The starting design is a 70-residue helical minibinder that finds no well-defined position on its target, a bacterial molybdopterin synthase sulfur carrier subunit. Every structure here is predicted, and every binding outcome is inferred from those predictions rather than measured.

Target sequence: MGVKVIIPTPLRQYADKNASVVVEGKTVDEVMQNLTALHGELKRHLYGEDGKLRRFVNIYRNEEDIRYLEKENTPVKDNDVLNIVPSIAGGNIHFGNEAVLPGIPGRK

Starting binder sequence: PSEEEREKERARRIYALFARKLLEALRIIDAYLATGPPPDSPEAVEMRWLKRWNLEELEELERQYREAMQ

Predicted complex (target, then binder):
């Protein structure tokens, strides 16, 4: 029993070239901890030195961005699918005033 | 609706959800890099790595989309 985690393409080399890994856990945090315990090389790409997810790593539970749910404490069930995706939209990149976020206007 | 039609609709929804976010991230990263940060700074290194990740995810998303539409 477990949660299926889709591995980002550039990181599959650190998960035995698997496109997905099934791991147990009742929250996103537990699943991610078990995933990186199983595949330790993933940890340095997903977590910072402080032990937290890197700021540009985001997770979707099915089609829902966990930042708008309970973040890492978001509950998961068997048959849920986690996607690990890069995310900078809404990130905290500040290089002075307005150079940070040119939008994508006029897109559908 | 046939199974093929449902699969294509799912593929369109997944593509629409993620492609816009990946493209927006790439524009933000490129705007940052265009400011000319020190190339060896930790932030510039991280942004170039993140650019590569977003590009690879977009290529995979497009490949999956093309495959589902065939």
């Amino acid at each position: 029993m477990g949660v299926k985690v889709i591995i980002p393409t550039p990181l599959r080399q650190y998960a035995d070239k698997n496109a997905s890994v099934v791991v147990e856990g009742k929250t996103v945090d537990e699943v991610m901890q078990n995933l990186t315990a199983l595949h330790g090389e993933l940890k340095r790409h997903l977590y910072g030195e402080d032990g937290k997810l890197r700021r540009f790593v985001n997770i979707y539970r099915n089609e829902e961005d966990i930042r708008y749910l309970e973040k890492e404490n978001t509950p998961v069930k068997d048959n849920d699918v986690l996607n690990i995706v890069p995310s900078i939209a809404g990130g905290n990149i500040h290089f002075g005033n307005e150079a940070v976020l040119p939008g994508i206007p006029g897109r559908k | 609706p046939s199974e093929e039609e449902r699969e294509k609709e799912r593929a369109r929804r997944i593509y629409a959800l993620f492609a816009r976010k990946l493209l927006e991230a790439l524009r933000i990263i490129d705007a940052y890099l265009a400011t000319g940060p020190p190339p060896d700074s930790p932030e510039a290194v991280e942004m170039r790595w993140l650019k590569r990740w977003n590009l690879e995810e977009l290529e995979e998303l497009e490949r999956q989309y093309r495959e589902a539409m065939q």

Trial 1 makes the edit E57D in the binder's second helix and is predicted to improve binding. The binder now settles into a defined position, with Asp57 hydrogen bonding to target Thr9, including its backbone. Aspartate keeps the charge of glutamate with one less methylene, so it may hold its carboxylate against this site at a lower cost in flexibility. This variant becomes the current lead.

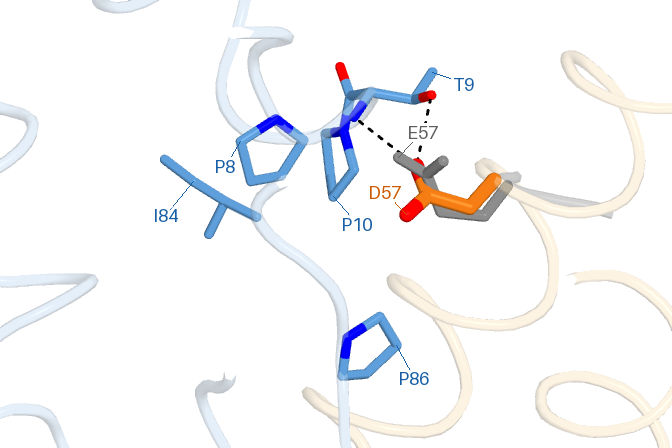
E57D beside target Pro8, Thr9 and Pro10, with the old side chain in gray, the new one in orange and target residues in blue. Dashes in these pictures mark polar contacts in a single prediction; only those that persist from model to model count as bonds in the text.

In trial 2, L17T in the first helix lowers predicted affinity. Leu17 of the current lead rests against target Tyr60 and Glu63, whereas the threonine variant cannot be placed reliably. A short, polar, beta-branched side chain probably covers the tyrosine ring less well and is less suited to a helix. Leu17 stays.

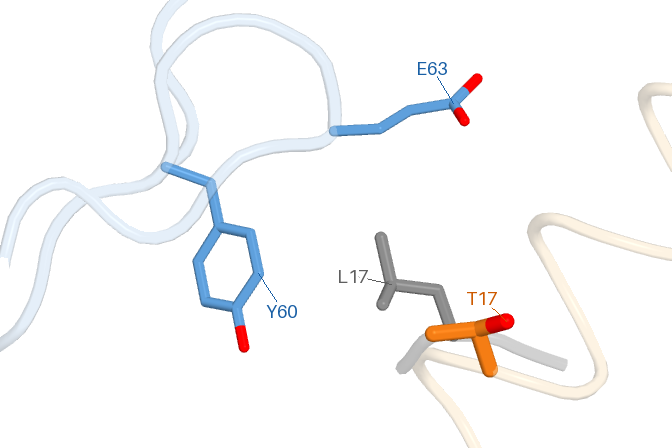
L17T laid onto the earlier design's pose, with target Tyr60 and Glu63.

Trial 3 combines E24Y and W53Y, and the modelled interaction gets much weaker. In the current lead, Glu24 of the first helix only grazes target Ala89, while Trp53 of the second lies against target Pro8, Pro10, Val57, Ile84, Val85 and Pro86. The variant has no dependable placement. Shrinking the ring that covers this nonpolar patch is the likelier cause, although the two edits are not separated. Neither is kept.

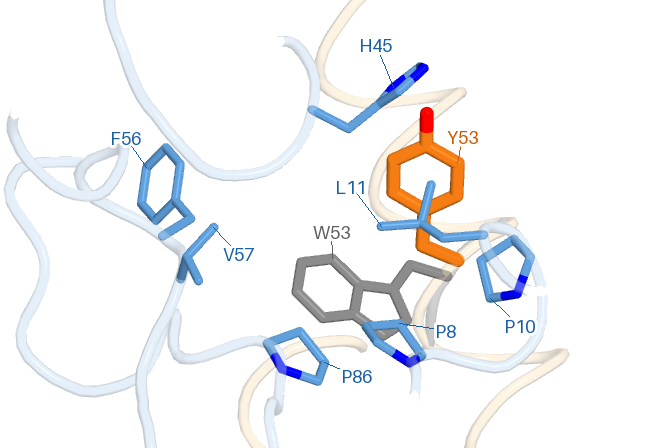
W53Y laid onto the earlier design's pose, near target Pro8, Pro10, Val57 and Pro86.

Trial 4, L17Y, is predicted to be severely damaging. The leucine's packing against target Tyr60 and Glu63 gives way to an uncertain binding position. Tyrosine may be too bulky or rigid for the space. Together with the threonine result, this suggests a preference for a medium-sized aliphatic side chain.

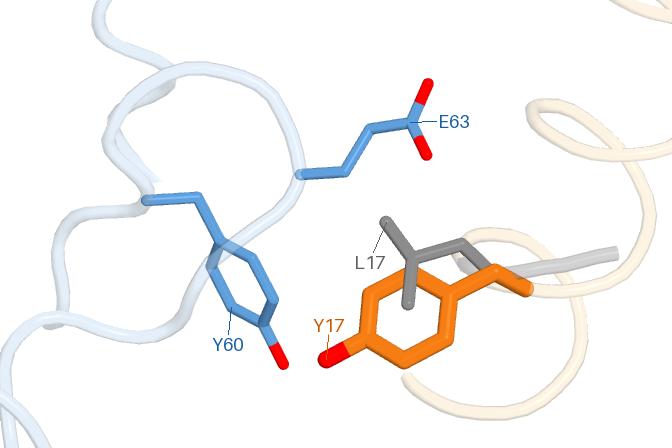
L17Y superposed on the earlier design's pose, beside target Tyr60 and Glu63.

With L50D in trial 5, predicted affinity is far lower. Leu50, in the second helix, contacts target Phe56, and with aspartate there the binder loses its defined position. The edit probably removes hydrophobic packing while putting a charge, which is costly to strip of water, next to an aromatic ring.

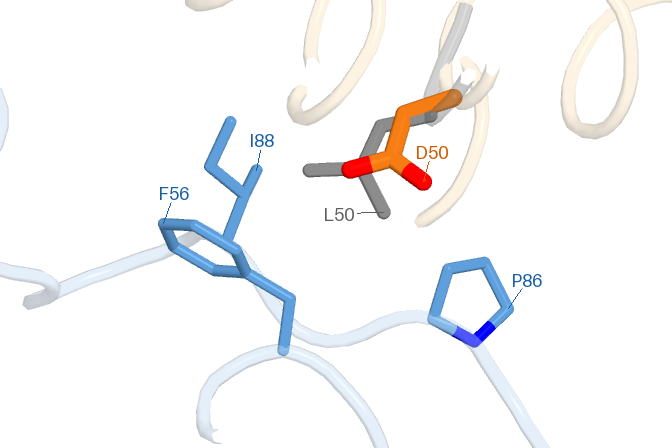
L50D laid onto the earlier design's pose, with target Phe56, Pro86 and Ile88.

Trial 6 introduces E46D, which is predicted to impair binding. From the second helix, Glu46 forms salt bridges with target Arg54 and Arg55 and leans on target Phe56. The aspartate variant is not placed with confidence. Since the charge is unchanged, reach seems to matter here, and the shortening that helps at binder position 57 does not transfer to position 46.

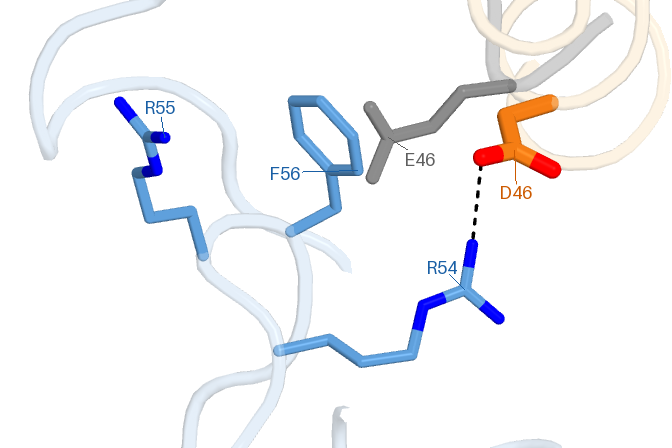
E46D with target Arg54, Arg55 and Phe56.

In trial 7, F18Y weakens the modelled interaction. Phe18 of the first helix touches target Tyr60 and Val85, but Tyr18 keeps only the contact with Tyr60. The added hydroxyl may be awkward to accommodate on this largely nonpolar strand surface, drawing the ring away from the valine.

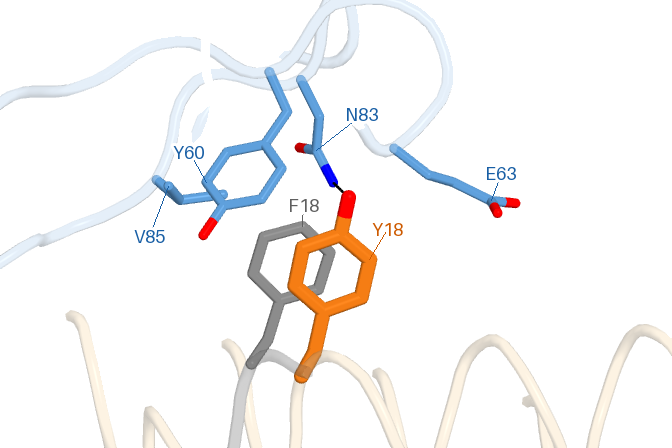
F18Y among target Tyr60, Glu63, Asn83 and Val85.

Trial 8 tests F18D and is predicted to diminish binding sharply. Without the ring that meets target Tyr60 and Val85, the binder has no settled position. Tyrosine at least preserves an aromatic surface, whereas aspartate is small and charged, which plausibly accounts for the larger penalty. Phe18 is retained.

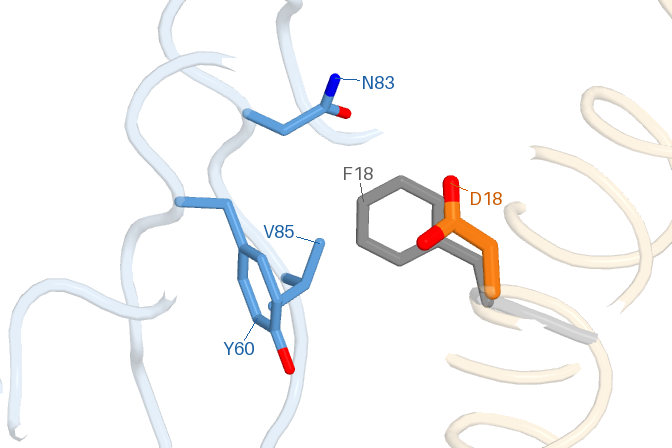
F18D superposed on the earlier design's pose, with target Tyr60, Asn83 and Val85.

Trial 9 pairs E56N with D57F, and predicted affinity is lower. In the second helix of the current lead, Glu56 lies against target Thr9 and Pro10, and Asp57 hydrogen bonds to Thr9. No reliable arrangement emerges for the variant. A phenylalanine side chain cannot make those hydrogen bonds, and asparagine offers less length for packing, so either edit could contribute.

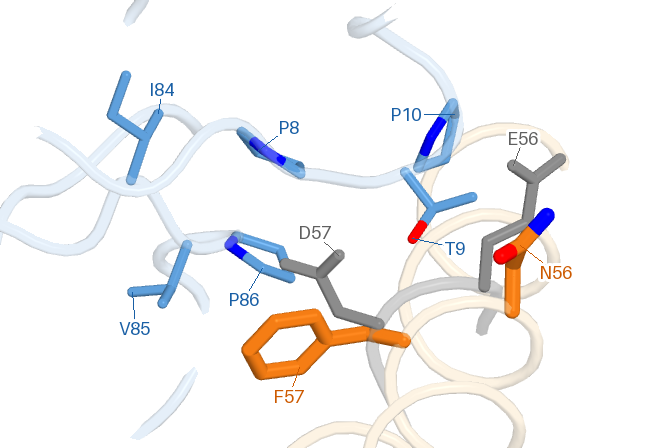
E56N and D57F near target Pro8, Thr9, Pro10 and Pro86.

In trial 10, E56A and D57V together are predicted to impair binding greatly. The same contacts with target Thr9 and Pro10 are at stake, and the binder's position again becomes uncertain. Valine has no side-chain acceptor for the threonine, and alanine presents little surface to the proline, but their shares of the loss are unknown. The current lead still carries E57D alone.

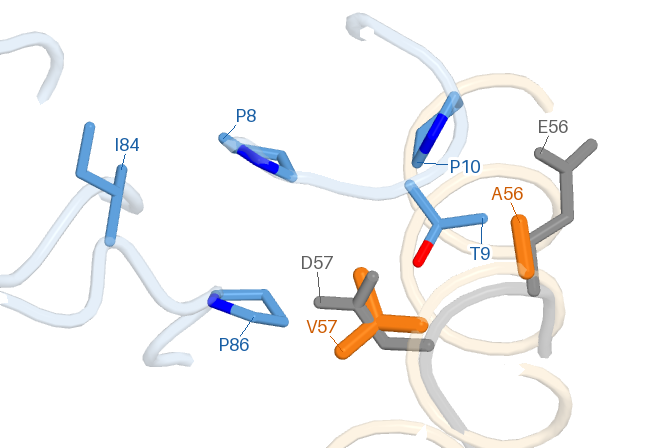
E56A and D57V laid onto the earlier design's pose, near target Thr9, Pro10 and Pro86.

Trial 11 brings in K21V and Q64E, and the modelled interaction gets stronger. Val21, in the first helix, contacts target Tyr60 as the lysine did, while position 64 in the second helix makes no lasting target contact before or after. The binder shifts, and its Ala25 no longer packs against target Ile88. A compact, uncharged side chain may suit the tyrosine's surroundings better, but the gain cannot be assigned to either edit alone. Both enter the current lead.

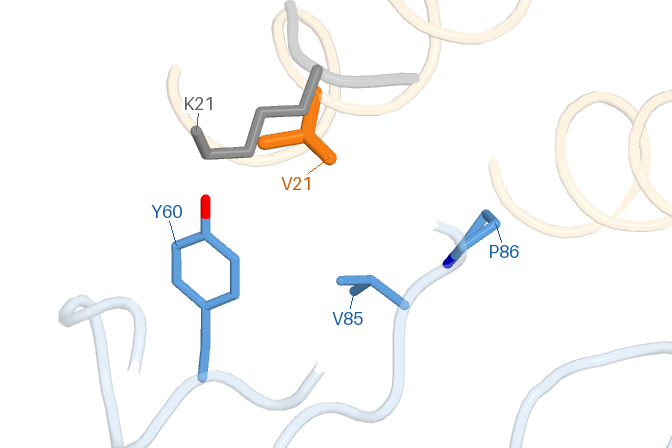
K21V with target Tyr60, Val85 and Pro86, the old binder laid onto the new pose.

Trial 12, with F18L and L23Y, gives a much lower predicted affinity. Phe18 now contacts target Tyr60, Asn83 and Val85, of which Leu18 keeps only Asn83. Position 23, also in the first helix, has no persistent target contact with either side chain. As the binder moves, target Phe56 loses binder Met47 and gains binder Trp53 as a neighbor. The pattern again suggests a need for the phenyl ring at position 18, though an effect of L23Y is not excluded.

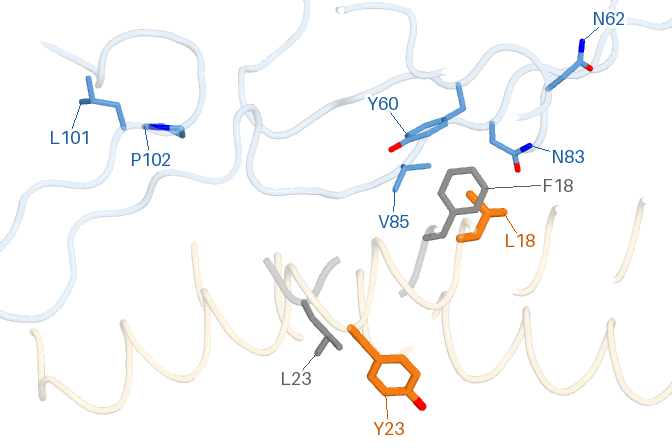
F18L and L23Y with target Tyr60, Asn83, Val85, Leu101 and Pro102.

In trial 13, A19L and D57E are predicted to diminish binding. Position 19 in the first helix makes no consistent target contact in either form. Glu57 keeps the hydrogen bonds to target Thr9 and adds packing against Thr9 and Pro86, but the binder shifts and its Glu56 loses contact with target Thr9 and Pro10. The longer side chain may satisfy the threonine only by displacing the helix. That reading agrees with trial 1, although A19L may also play a part. Both edits are dropped.

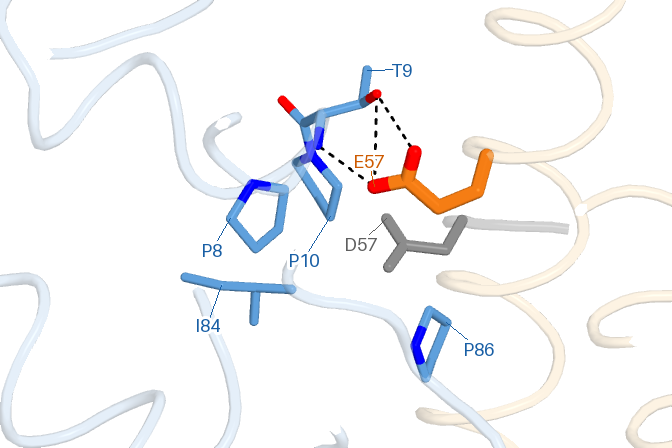
D57E beside target Pro8, Thr9, Pro10, Ile84 and Pro86.

Trial 14 makes W53F, and the modelled interaction becomes far weaker. Trp53 spans target Pro8, Pro10, Val57 and the strand from Ile84 to Pro86, while the phenylalanine variant finds no convincing position. This single edit indicates that aromatic character is not enough, probably because the patch calls for the full breadth of the indole.

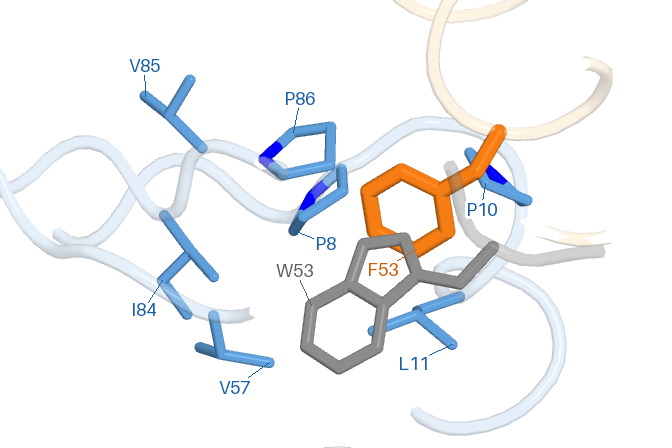
W53F among target Pro8, Pro10, Val57, Ile84, Val85 and Pro86.

In trial 15, L22I is predicted to be damaging. Leu22 of the first helix reaches target Pro86, whereas Ile22 holds no stable contact and the binder shifts. The two residues are equal in size and similarly hydrophobic, so shape is the likely issue: isoleucine branches nearer the backbone and carries less bulk at its tip. Leu22 stays.

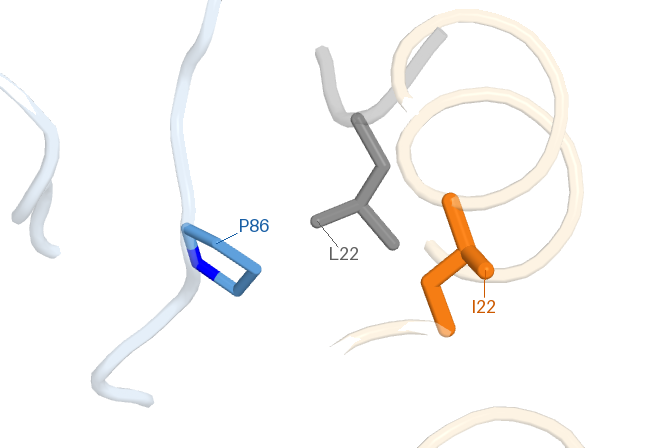
L22I with target Pro86.

Trial 16 introduces E43L and is predicted to boost binding. Glu43, in the second helix, has no regular partner on the target, but Leu43 packs against target Phe56. It joins binder Glu46, Met47 and Leu50 around that ring and probably shields more of it from water. The edit is carried into the current lead.

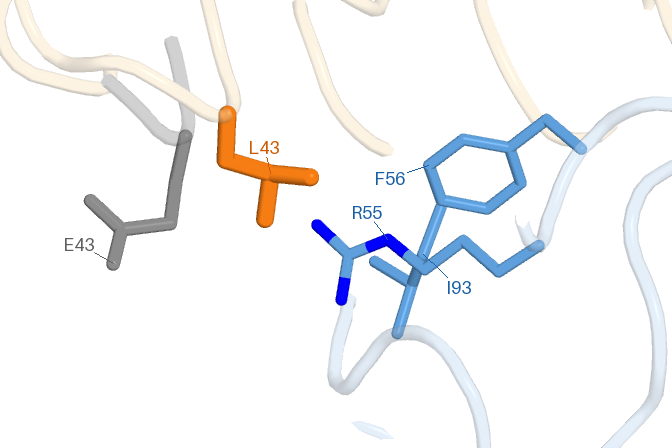
E43L near target Arg55, Phe56 and Ile93.

Trial 17 combines I28A and E56M, and predicted affinity is higher. In the first helix, Ile28 touches target Ile88 and Phe95, while Ala28 keeps only Ile88. Met56 lies against target Thr9 and Pro10 as glutamate did, and binder Val21 gains a contact with target Val85. Methionine may be a better nonpolar partner for the proline, and alanine may let the first helix settle more closely, but neither edit is tested alone. Both join the current lead.

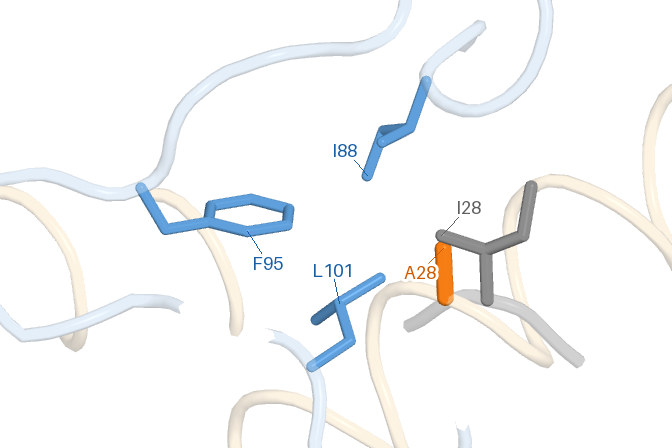
I28A with target Ile88, Phe95 and Leu101.

In trial 18, W53L is predicted to impair binding severely. Replacing the tryptophan that covers target Pro8, Pro10, Val57 and Ile84 through Pro86 once more leaves the binder without a defined position. Leucine is hydrophobic but neither broad nor flat, which supports the inference that this site depends on size and shape.

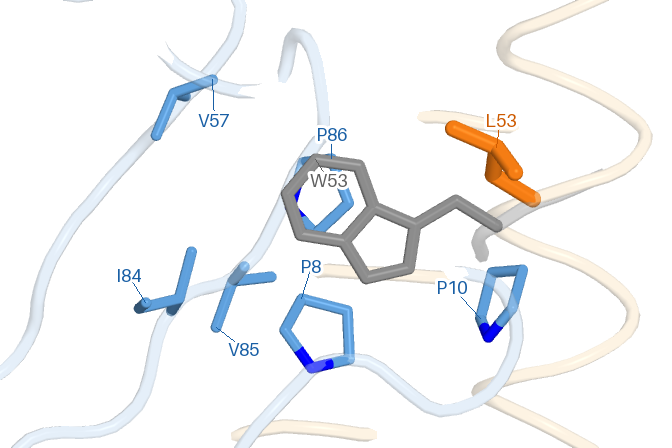
W53L among target Pro8, Pro10, Val57, Ile84, Val85 and Pro86.

Trial 19 pairs A25Q with E60K, and the modelled interaction gets weaker. Ala25 in the first helix only brushes target Pro86, Ser87 and Ile88, whereas Gln25 hydrogen bonds to their backbone and packs against Ser87 and Ile88. In the second helix, Glu60 forms a salt bridge with target Arg12, and Lys60 puts a positive charge beside that arginine instead. The binder shifts, its Val21 losing target Tyr60 and Val85 and its Ala28 losing target Ile88. Repulsion and lost packing plausibly outweigh the new hydrogen bonds, though either edit could drive the movement. Neither is kept.

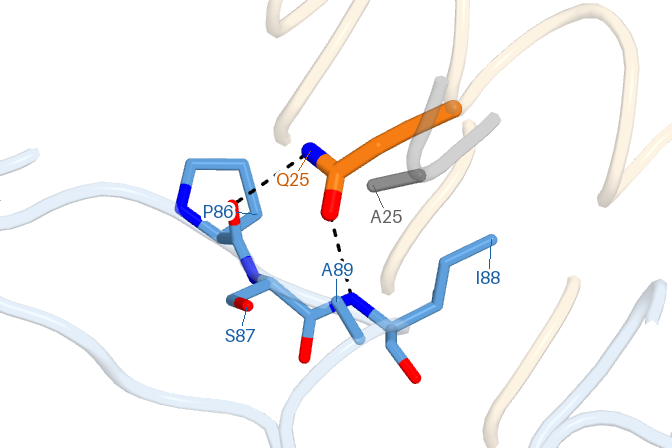
A25Q beside target Pro86, Ser87, Ile88 and Ala89.

The best design overall is the one from trial 17, carrying K21V, I28A, E43L, E56M, E57D and Q64E. Its predicted affinity is far higher than that of the starting design, and its interface is modelled with confidence.

Final binder sequence: PSEEEREKERARRIYALFARVLLEALRAIDAYLATGPPPDSPLAVEMRWLKRWNLMDLEELEREYREAMQ

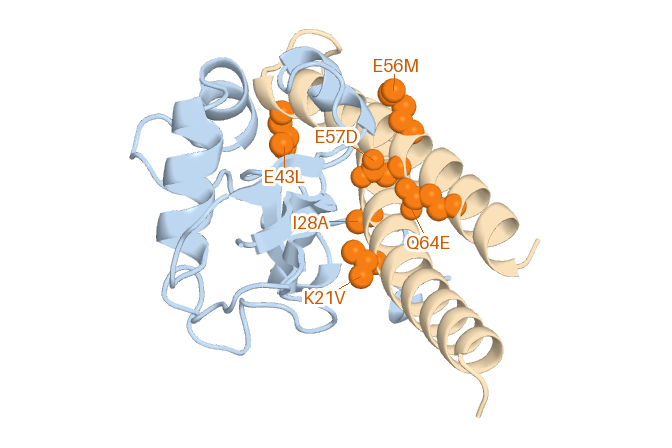
The whole final complex, with the target in pale blue, the binder in pale orange and the side chains that differ from the start as orange spheres.

For this target, the predictions favor a closely fitted hydrophobic face bordered by a few specific polar contacts. On the binder's second helix, Trp53 covers the patch formed by target Pro8, Pro10, Val57 and Ile84 through Pro86, with binder Trp49 and Met56 also meeting target Pro10. Binder Leu43, Met47 and Leu50 provide nonpolar surface around target Phe56. The acidic positions are sensitive to length: a short aspartate is preferred at binder position 57 for hydrogen bonding to target Thr9, and a longer glutamate at position 46 for reaching target Arg54. Binder Glu60 pairs with target Arg12.

On the first helix, the predictions favor Leu17 and Phe18 against target Tyr60 and Leu22 against target Pro86, with binder Val21 fitting beside target Tyr60 and Val85. Binder Arg13 forms a salt bridge with target Glu63, and binder Ala28, Ile29 and Tyr32 cover the target's Ile88 and Phe95 region, although these contributions are not isolated. The predictions disfavor smaller side chains at binder position 53, a carboxylate at 18 or 50, threonine or tyrosine at 17, and probably a positive charge facing target Arg12. They also argue for caution with conservative swaps, since an added hydroxyl at position 18 or a moved branch at position 22 is enough to lower predicted affinity.